The starting design is a nanobody of 113 residues, set against a cold shock domain-containing protein from Bradyrhizobium, possibly just one domain of it. Nothing here has been tested in a lab: a model predicts every structure and every change in binding.

The target: MTKIGEVKSWNDERGFGFLRVDGYDIFCHASALPRGTTKLQVGVHVGFEVGINERTGKPMATNVRRIVANQLPVYSRPRPPDRRGVCRRGFTLGACHQ

The starting nanobody: QVQLQESGGGLVQAGGSLRLSCAASGNILHSIFNGWYRQAPGKEREFVAAILGDGGTKYADSVKGRFTISRDNAKNTVYLQMNSLKPEDTAVYYCASGLLTYWGQGTQVTVSS

Folding the sequences together gives this model.
């Protein structure tokens, strides 16, 4: 079953990070990323499955892939500017802040 | 906060059975990952069994075919049915939830020969 999580942290030197899903953090190793991808940026949304590390029995993210914007729940998408071109209080990308 | 309470441990003769229960005080955590781990004296804690949000299960090789993990979402409880118990199964059994964020206090299982 595919879960959607947000990258909370990434340690590039050690090759792992944590994804926030349903209020909890799940471990994500670089080996779970698509070929050619060695790290994730904090704040990016990804799809993944919950797997188990066979050696340790601990849960970890598997089959991690970037989620395109139209697949996110509406409240997780970056909010576009108001149609008048002004910021609104709260979350913004780009031109202004609250 | 989630609180976990194990029960069902005890003393049992080799070849016997026990059913452990792990009751949780929060329903959001039961949908992602629930696991059982055990720790024998002088050893590191080791994985026993897990049930995922989709109902998929995983077992340590040492318990496959003898132990069964299950979950009752309505009761917010995870179970470990342990059959054909061996003295090597003697340990404190812990349940974990919230992607290993929350742990119970453990329940002792002792298998006599």
């Amino acid at each position: 079953m595919t879960k959607i999580g947000e990258v909370k942290s990434w340690n590039d030197e050690r090759g792992f990070g944590f994804l926030r899903v349903d209020g909890y953090d799940i471990f994500c190793h670089a080996s779970a990323l698509p070929r050619g991808t060695t790290k994730l940026q904090v704040g990016v949304h990804v799809g993944f499955e919950v797997g188990i590390n066979e050696r340790t029995g601990k849960p970890m993210a598997t089959n991690v892939r970037r989620i395109v914007a139209n697949q996110l729940p509406v409240y997780s998408r970056p909010r576009p500017p108001d149609r008048r071109g002004v910021c609104r209080r709260g979350f913004t990308l780009g031109a202004c802040h609250q | 906060q989630v609180q976990l309470q194990e029960s069902g441990g005890g003393l049992v003769q080799a070849g016997g059975s026990l059913r452990l229960s792990c009751a949780a005080s929060g329903n959001i955590l039961h949908s992602i990952f629930n696991g059982w781990y055990r720790q024998a004296p002088g050893k590191e804690r080791e994985f026993v069994a897990a049930i995922l949000g989709d109902g998929g299960t995983k077992y340590a090789d040492s318990v496959k075919g003898r132990f069964t993990i299950s979950r009752d979402n309505a009761k917010n409880t995870v179970y470990l049915q342990m059959n054909s118990l061996k003295p090597e199964d003697t340990a404190v059994y812990y349940c974990a939830s919230g992607l290993l964020t929350y742990w119970g206090q453990g329940t002792q299982v002792t298998v006599s020969s």

Residues are numbered sequentially along each chain, with no antibody scheme. The nanobody sits mostly on the target's strands. Its CDR3 covers the target's Tyr24, Ile26, Lys58 and Pro59, while CDR1 reaches Val21, Tyr24, Ile52 and Pro59, and CDR2 meets Met1, Val50 and Ile52. From the framework, Tyr37 and Phe47 rest on the target's Gly57, with Tyr37 hydrogen bonding to its backbone. Each candidate makes its swaps in the binder, building on the best design so far, and is compared with that design.

The first candidate pairs Leu52→Trp with Leu99→Ile. Leu52, in CDR2, leans on the target's Val50, and Leu99, in CDR3, on its Tyr24, Ile26 and Pro59. Modelled with the target, this variant is seemingly a weaker binder. It finds no reliable placement, so there are no new contacts to read. Tryptophan's bulk or isoleucine's early branch could spoil the fit.

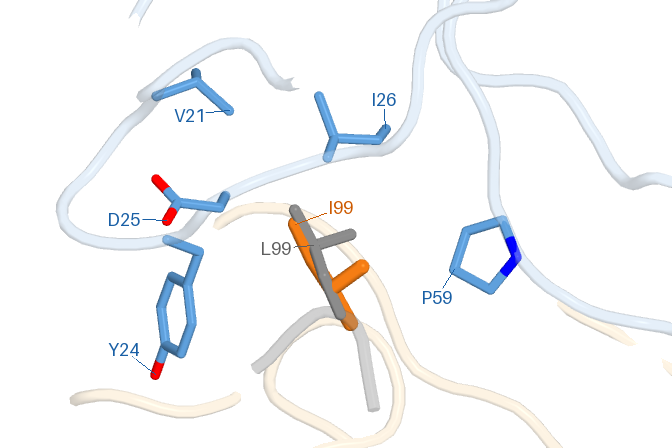
Leu99→Ile near the target's Tyr24, Ile26 and Pro59, with the old side chain gray, the new one orange and target residues blue. Here and below, any dashes link polar atoms that lie close in one sampled model; the discussion ignores those that don't recur across predictions.

Next come Phe33→Tyr and Leu99→Val. Phe33, in CDR1, lies against the target's Ile52 and Pro59, the latter shared with Leu99. With these introduced, the predicted complex is about as tight as before, and neither is kept. Val99 retains leucine's partners, while Tyr33 leaves Ile52 and hydrogen bonds to the target's Gly57 backbone. Elsewhere the binder gains the target's Glu54 and Thr56 but loses Val21 and a hydrogen bond to Met1, so the changes may cancel.

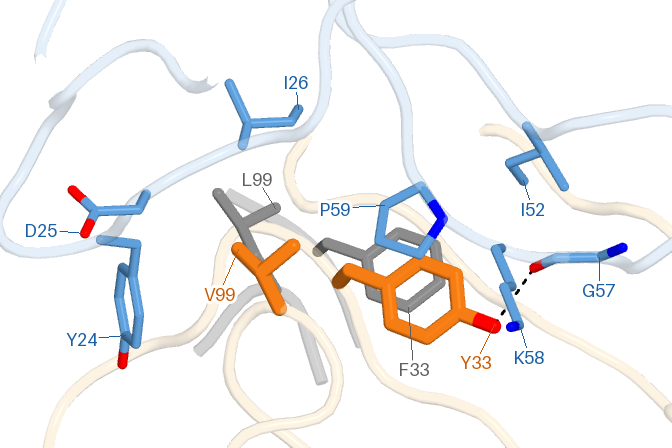
Leu99→Val and Phe33→Tyr with the target's Tyr24, Ile26, Ile52, Gly57 and Pro59.

Leu99→Glu and Tyr102→Ala alter two CDR3 residues that both touch the target's Tyr24. Predicted affinity falls sharply, and the model cannot place the binder with any certainty. Putting a charge on a greasy patch and removing a neighbouring ring are both plausible costs.

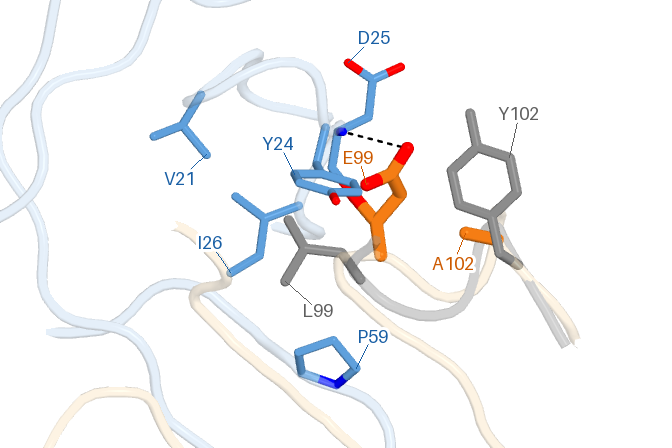
Leu99→Glu and Tyr102→Ala beside the target's Tyr24, Ile26 and Pro59.

Ile32 in CDR1 rests on the target's Val21, and Leu52 on its Val50. Here's what Ile32→His and Leu52→Trp do together: they greatly lower predicted affinity. No dependable complex emerges. Valine offers polar histidine nothing to hydrogen bond with on its side chain, and tryptophan may be too large.

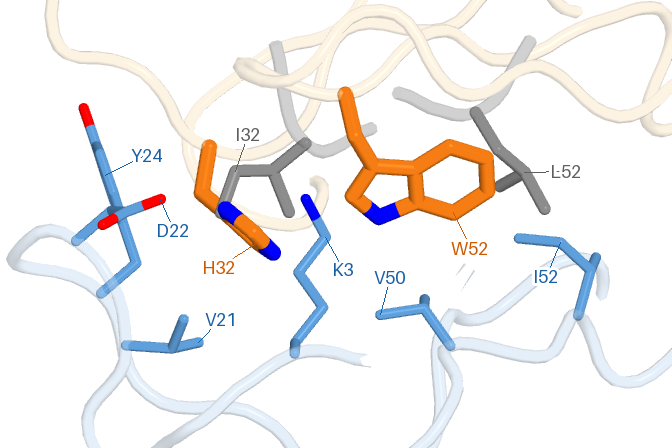
Ile32→His and Leu52→Trp near the target's Val21 and Val50.

Gly98→Arg and Tyr102→His act on CDR3, where Gly98 only grazes the target's Tyr24 and Tyr102 presses against it. The modelled variant looks like a weaker binder, with an uncertain position. Both swaps add polarity around a ring that may prefer nonpolar company.

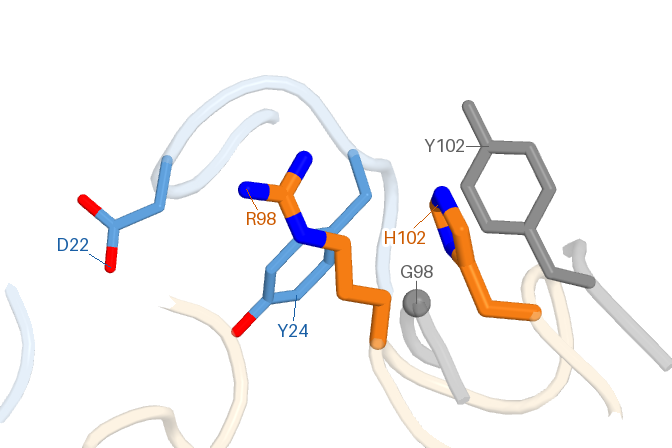
Gly98→Arg and Tyr102→His by the target's Asp22 and Tyr24.

In CDR2, Leu52→Gln replaces the leucine on the target's Val50, and Asp54→Ser replaces a residue that touches the target's Met1 and hydrogen bonds to its backbone. When both are introduced, the complex is predicted to be weaker. Gln52 hydrogen bonds to the Val50 backbone, while Ser54 hardly reaches Met1. The new bond apparently doesn't repay what is given up.

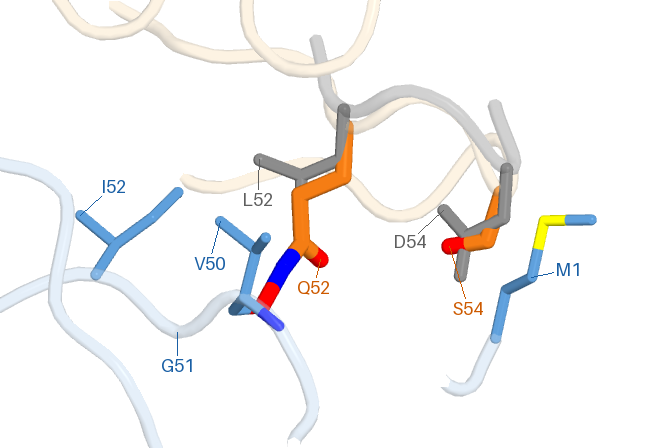
Leu52→Gln and Asp54→Ser with the target's Met1, Val50 and Ile52.

Leu29→Phe in CDR1 and Gly53→Arg in CDR2 change residues with no consistent hold on the target. With this pair, affinity is expected to decrease. The model gives no trustworthy arrangement, and the contacts don't explain why.

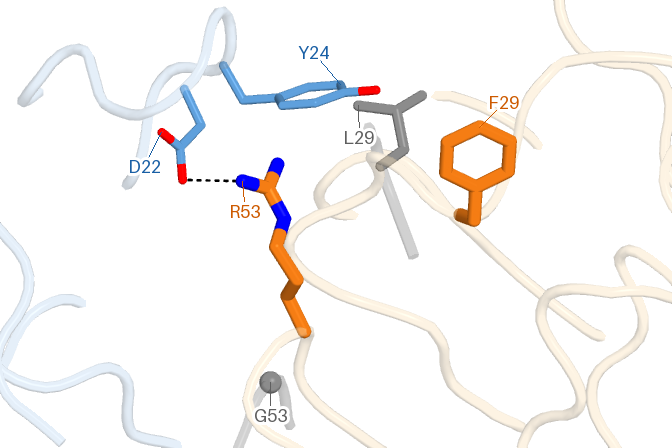
Gly53→Arg and Leu29→Phe, shown with the target's Asp22 and Tyr24.

Phe33→Leu and Leu99→Ile change residues that meet over the target's Pro59, with Phe33 also on its Ile52 and Leu99 on its Tyr24 and Ile26. The computed effect is lower affinity. Leu33 no longer reaches Pro59, and Ile99 lets go of Tyr24. The binder's Tyr102 also leaves Tyr24, and its Leu100 leaves the target's Lys58. Both replacements are hydrophobic, which suggests that shape matters here too.

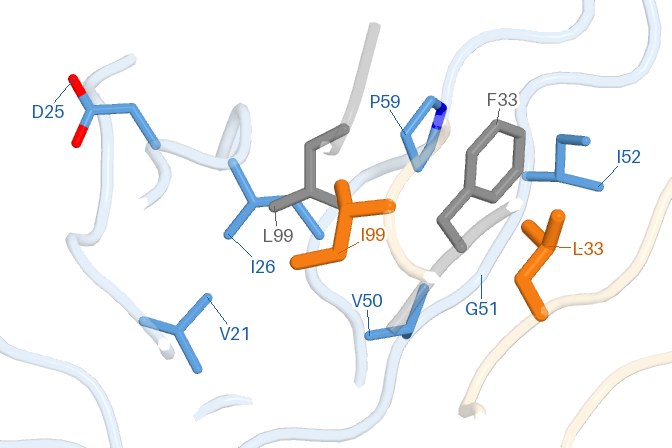
Leu99→Ile and Phe33→Leu with the target's Ile26, Ile52 and Pro59.

Phe33→Gly removes the ring from the target's Ile52 and Pro59, while Gly56→Ser alters a CDR2 residue without a regular partner. In the model, this variant is a much weaker binder and has no clear way to dock. The missing ring is the likelier cause, since glycine covers none of that surface.

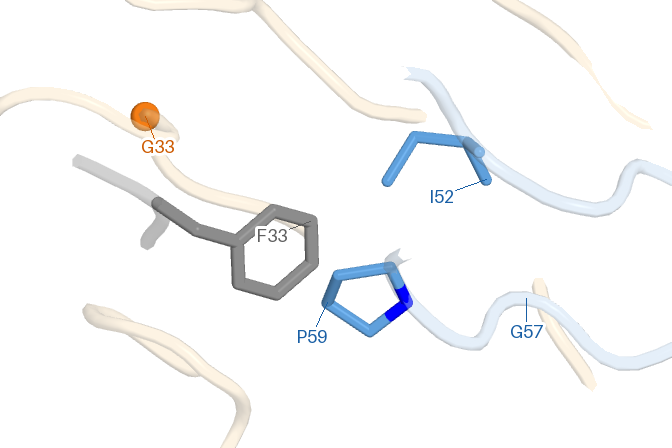
Phe33→Gly at the target's Ile52, Gly57 and Pro59.

Phe33→Trp enlarges that same ring, and Leu99→Gly removes the side chain spanning the target's Tyr24, Ile26 and Pro59. Once they are introduced, the predicted complex is weaker, and its geometry is unresolved. Tryptophan may crowd its site, or simply fail to make up for the missing leucine.

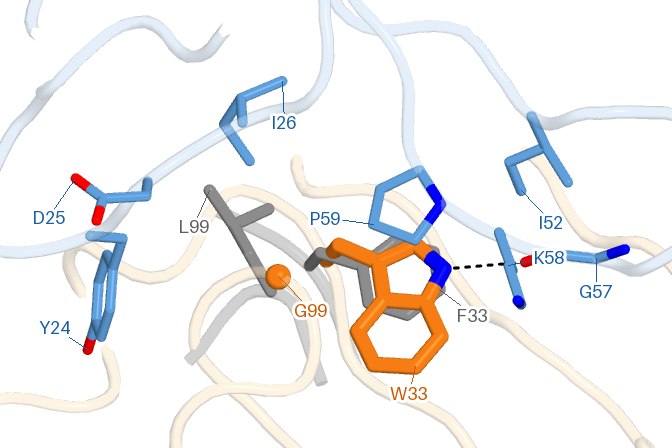
Leu99→Gly and Phe33→Trp near the target's Tyr24, Ile26, Ile52 and Pro59.

The next candidate combines Gly53→Pro with Thr101→Tyr. Gly53 has no lasting target contact, and Thr101 in CDR3 just brushes the target's Tyr24. Affinity is expected to increase, making this the best design so far. Pro53 settles against the target's Lys3 and Val50, and Tyr101 against Tyr24, although Leu52 loosens from Val50 and Asp54 loses its hydrogen bond to Met1. Either new contact could be responsible, and proline may also stiffen CDR2.

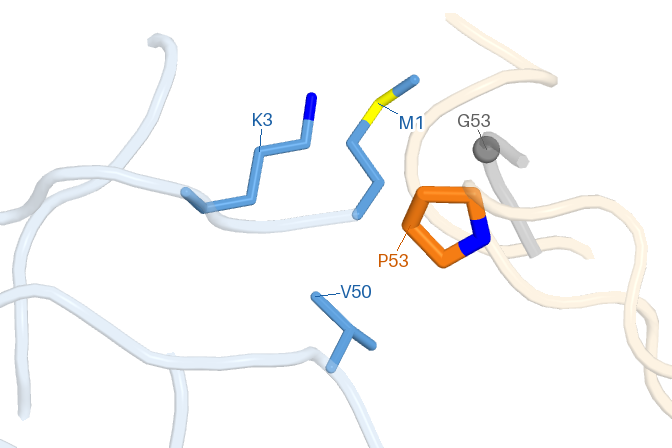
Gly53→Pro with the target's Met1, Lys3 and Val50.

On that background come Ile32→Leu and Asn34→Asp in CDR1. Ile32 now touches the target's Val21 and Asp22, while Asn34 stays largely clear. Here's what the pair does: it raises predicted affinity, and both swaps carry forward. Leu32 lies against the target's Lys3 and Tyr24, and Phe33 picks up Val50. Leucine's shape may seat the loop better, but Asp34, still without a steady partner, could act indirectly.

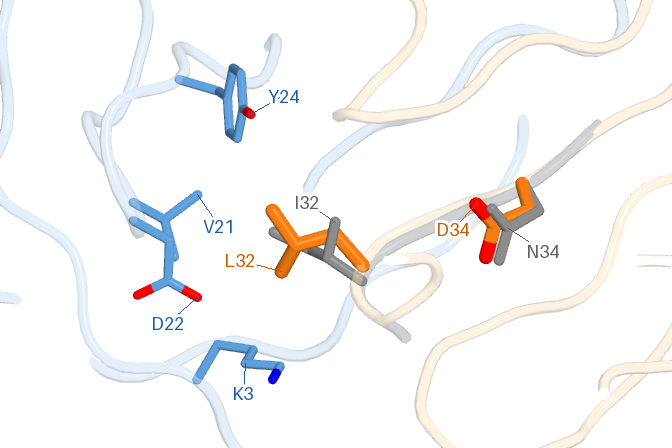
Ile32→Leu and Asn34→Asp near the target's Lys3, Val21, Asp22 and Tyr24, with the old binder overlaid on the new pose.

Leu99→Gly and Tyr102→Trp rework CDR3, where both old residues touch the target's Tyr24 and Leu99 also covers Ile26 and Pro59. The modelled variant is seemingly a far weaker binder, with no convincing placement. Again, a larger ring elsewhere does not appear to rescue a binder lacking Leu99's side chain.

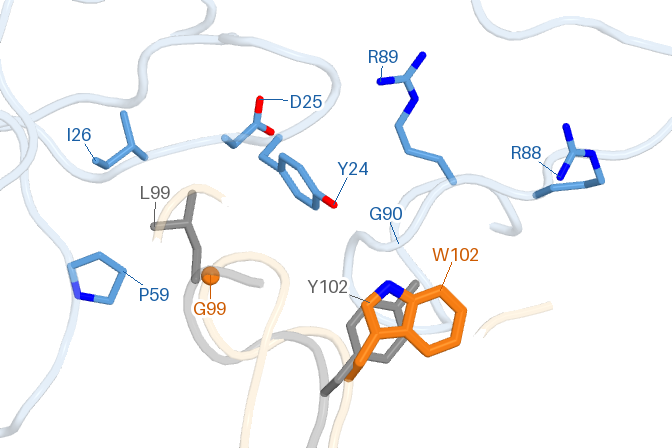
Leu99→Gly and Tyr102→Trp by the target's Tyr24, Ile26 and Pro59.

Leu52→Gln changes a residue that now only skims the target's Val50 and Gly51, and Tyr101→Arg replaces a ring lying on its Tyr24. With both introduced, the complex is predicted to be much weaker. The binder shifts, Gln52 again hydrogen bonds to the Val50 backbone, and Arg101 scarcely meets the target's Gly23 and Tyr24. Lost aromatic packing is a likely cost, though glutamine may share the blame.

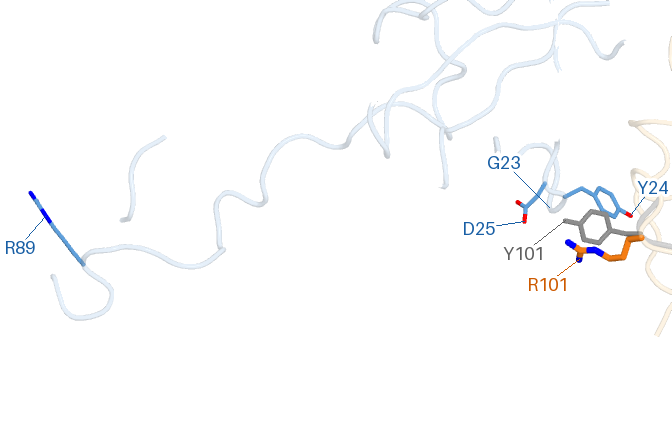
Tyr101→Arg beside the target's Gly23, Tyr24 and Asp25.

Asp54→Ser and Gly98→Leu change residues in only glancing contact with the target's Met1 and Tyr24, respectively. Predicted affinity goes up, and this becomes the best design so far. The binder repositions, with Leu98 resting on Tyr24 and Leu32 leaving the target's Lys3. Ser54 stays as marginal as the aspartate, so added nonpolar cover on Tyr24 is the likelier explanation, though neither swap is tried alone.

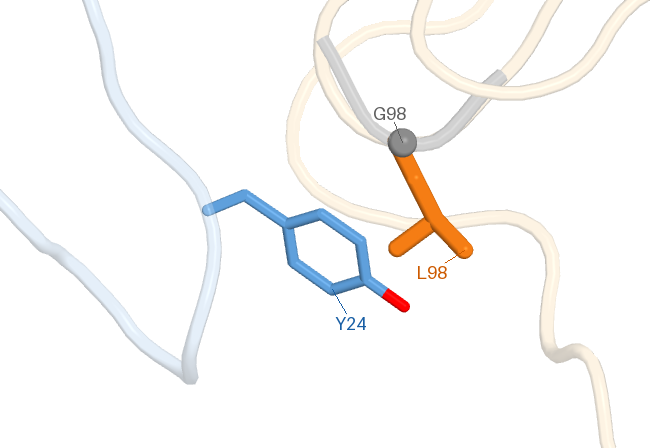
Gly98→Leu next to the target's Tyr24.

Leu32→Asp replaces a side chain now touching the target's Val21, Asp22 and Tyr24, and Leu52→Gln one at the fringe of its Val50 and Gly51. Together they lower computed affinity steeply, leaving no well-defined complex. Aspartate would bring a negative charge close to Asp22 while giving up nonpolar contact, a plausible reason alongside any cost from glutamine.

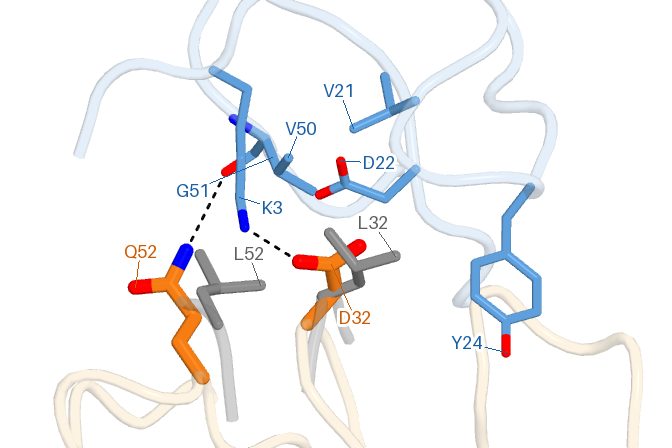
Leu32→Asp and Leu52→Gln with the target's Val21, Asp22, Tyr24 and Val50.

The best design overall carries Ile32→Leu, Asn34→Asp, Gly53→Pro, Asp54→Ser, Gly98→Leu and Thr101→Tyr. It is predicted to bind far better than the start, and its interface is modelled with confidence.

Its sequence: QVQLQESGGGLVQAGGSLRLSCAASGNILHSLFDGWYRQAPGKEREFVAAILPSGGTKYADSVKGRFTISRDNAKNTVYLQMNSLKPEDTAVYYCASLLLYYWGQGTQVTVSS

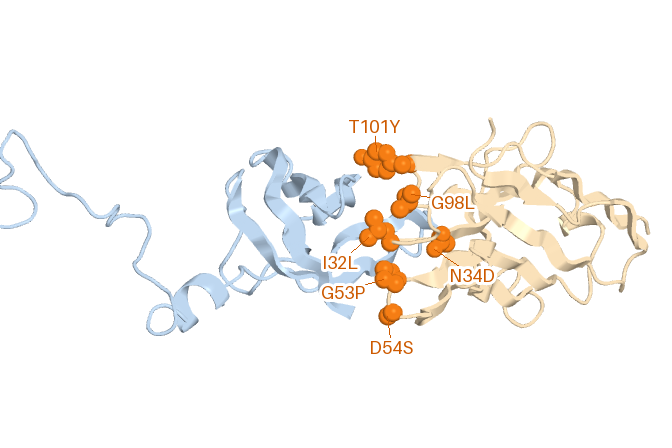
The whole final complex, with the target pale blue, the binder pale orange and the side chains that differ from the start as orange spheres.

The predictions favor nonpolar and aromatic cover around the target's Tyr24, supplied by the binder's Leu32, Leu98, Leu99, Tyr101 and Tyr102. They also favor keeping the target's Pro59 covered by Phe33, Leu99 and Leu100. Position 33 seems to want a ring and position 99 an aliphatic side chain, with tyrosine and valine tolerated there as a pair. Compact Pro53 suits the target's Lys3 and Val50. Polar links complete the modelled interface: the binder's Tyr37 and Tyr101 hydrogen bond to the backbone of the target's Gly57 and Asp25, respectively, and the binder's Lys58 forms a salt bridge with the target's Glu54.

The predictions disfavor glycine at binder positions 33 and 99, isoleucine at 99, tryptophan or glutamine at 52, arginine at 53, and charged or more polar replacements at 32, 98, 99, 101 and 102. Every swap came with a partner, so these are patterns across candidates rather than verdicts on single residues.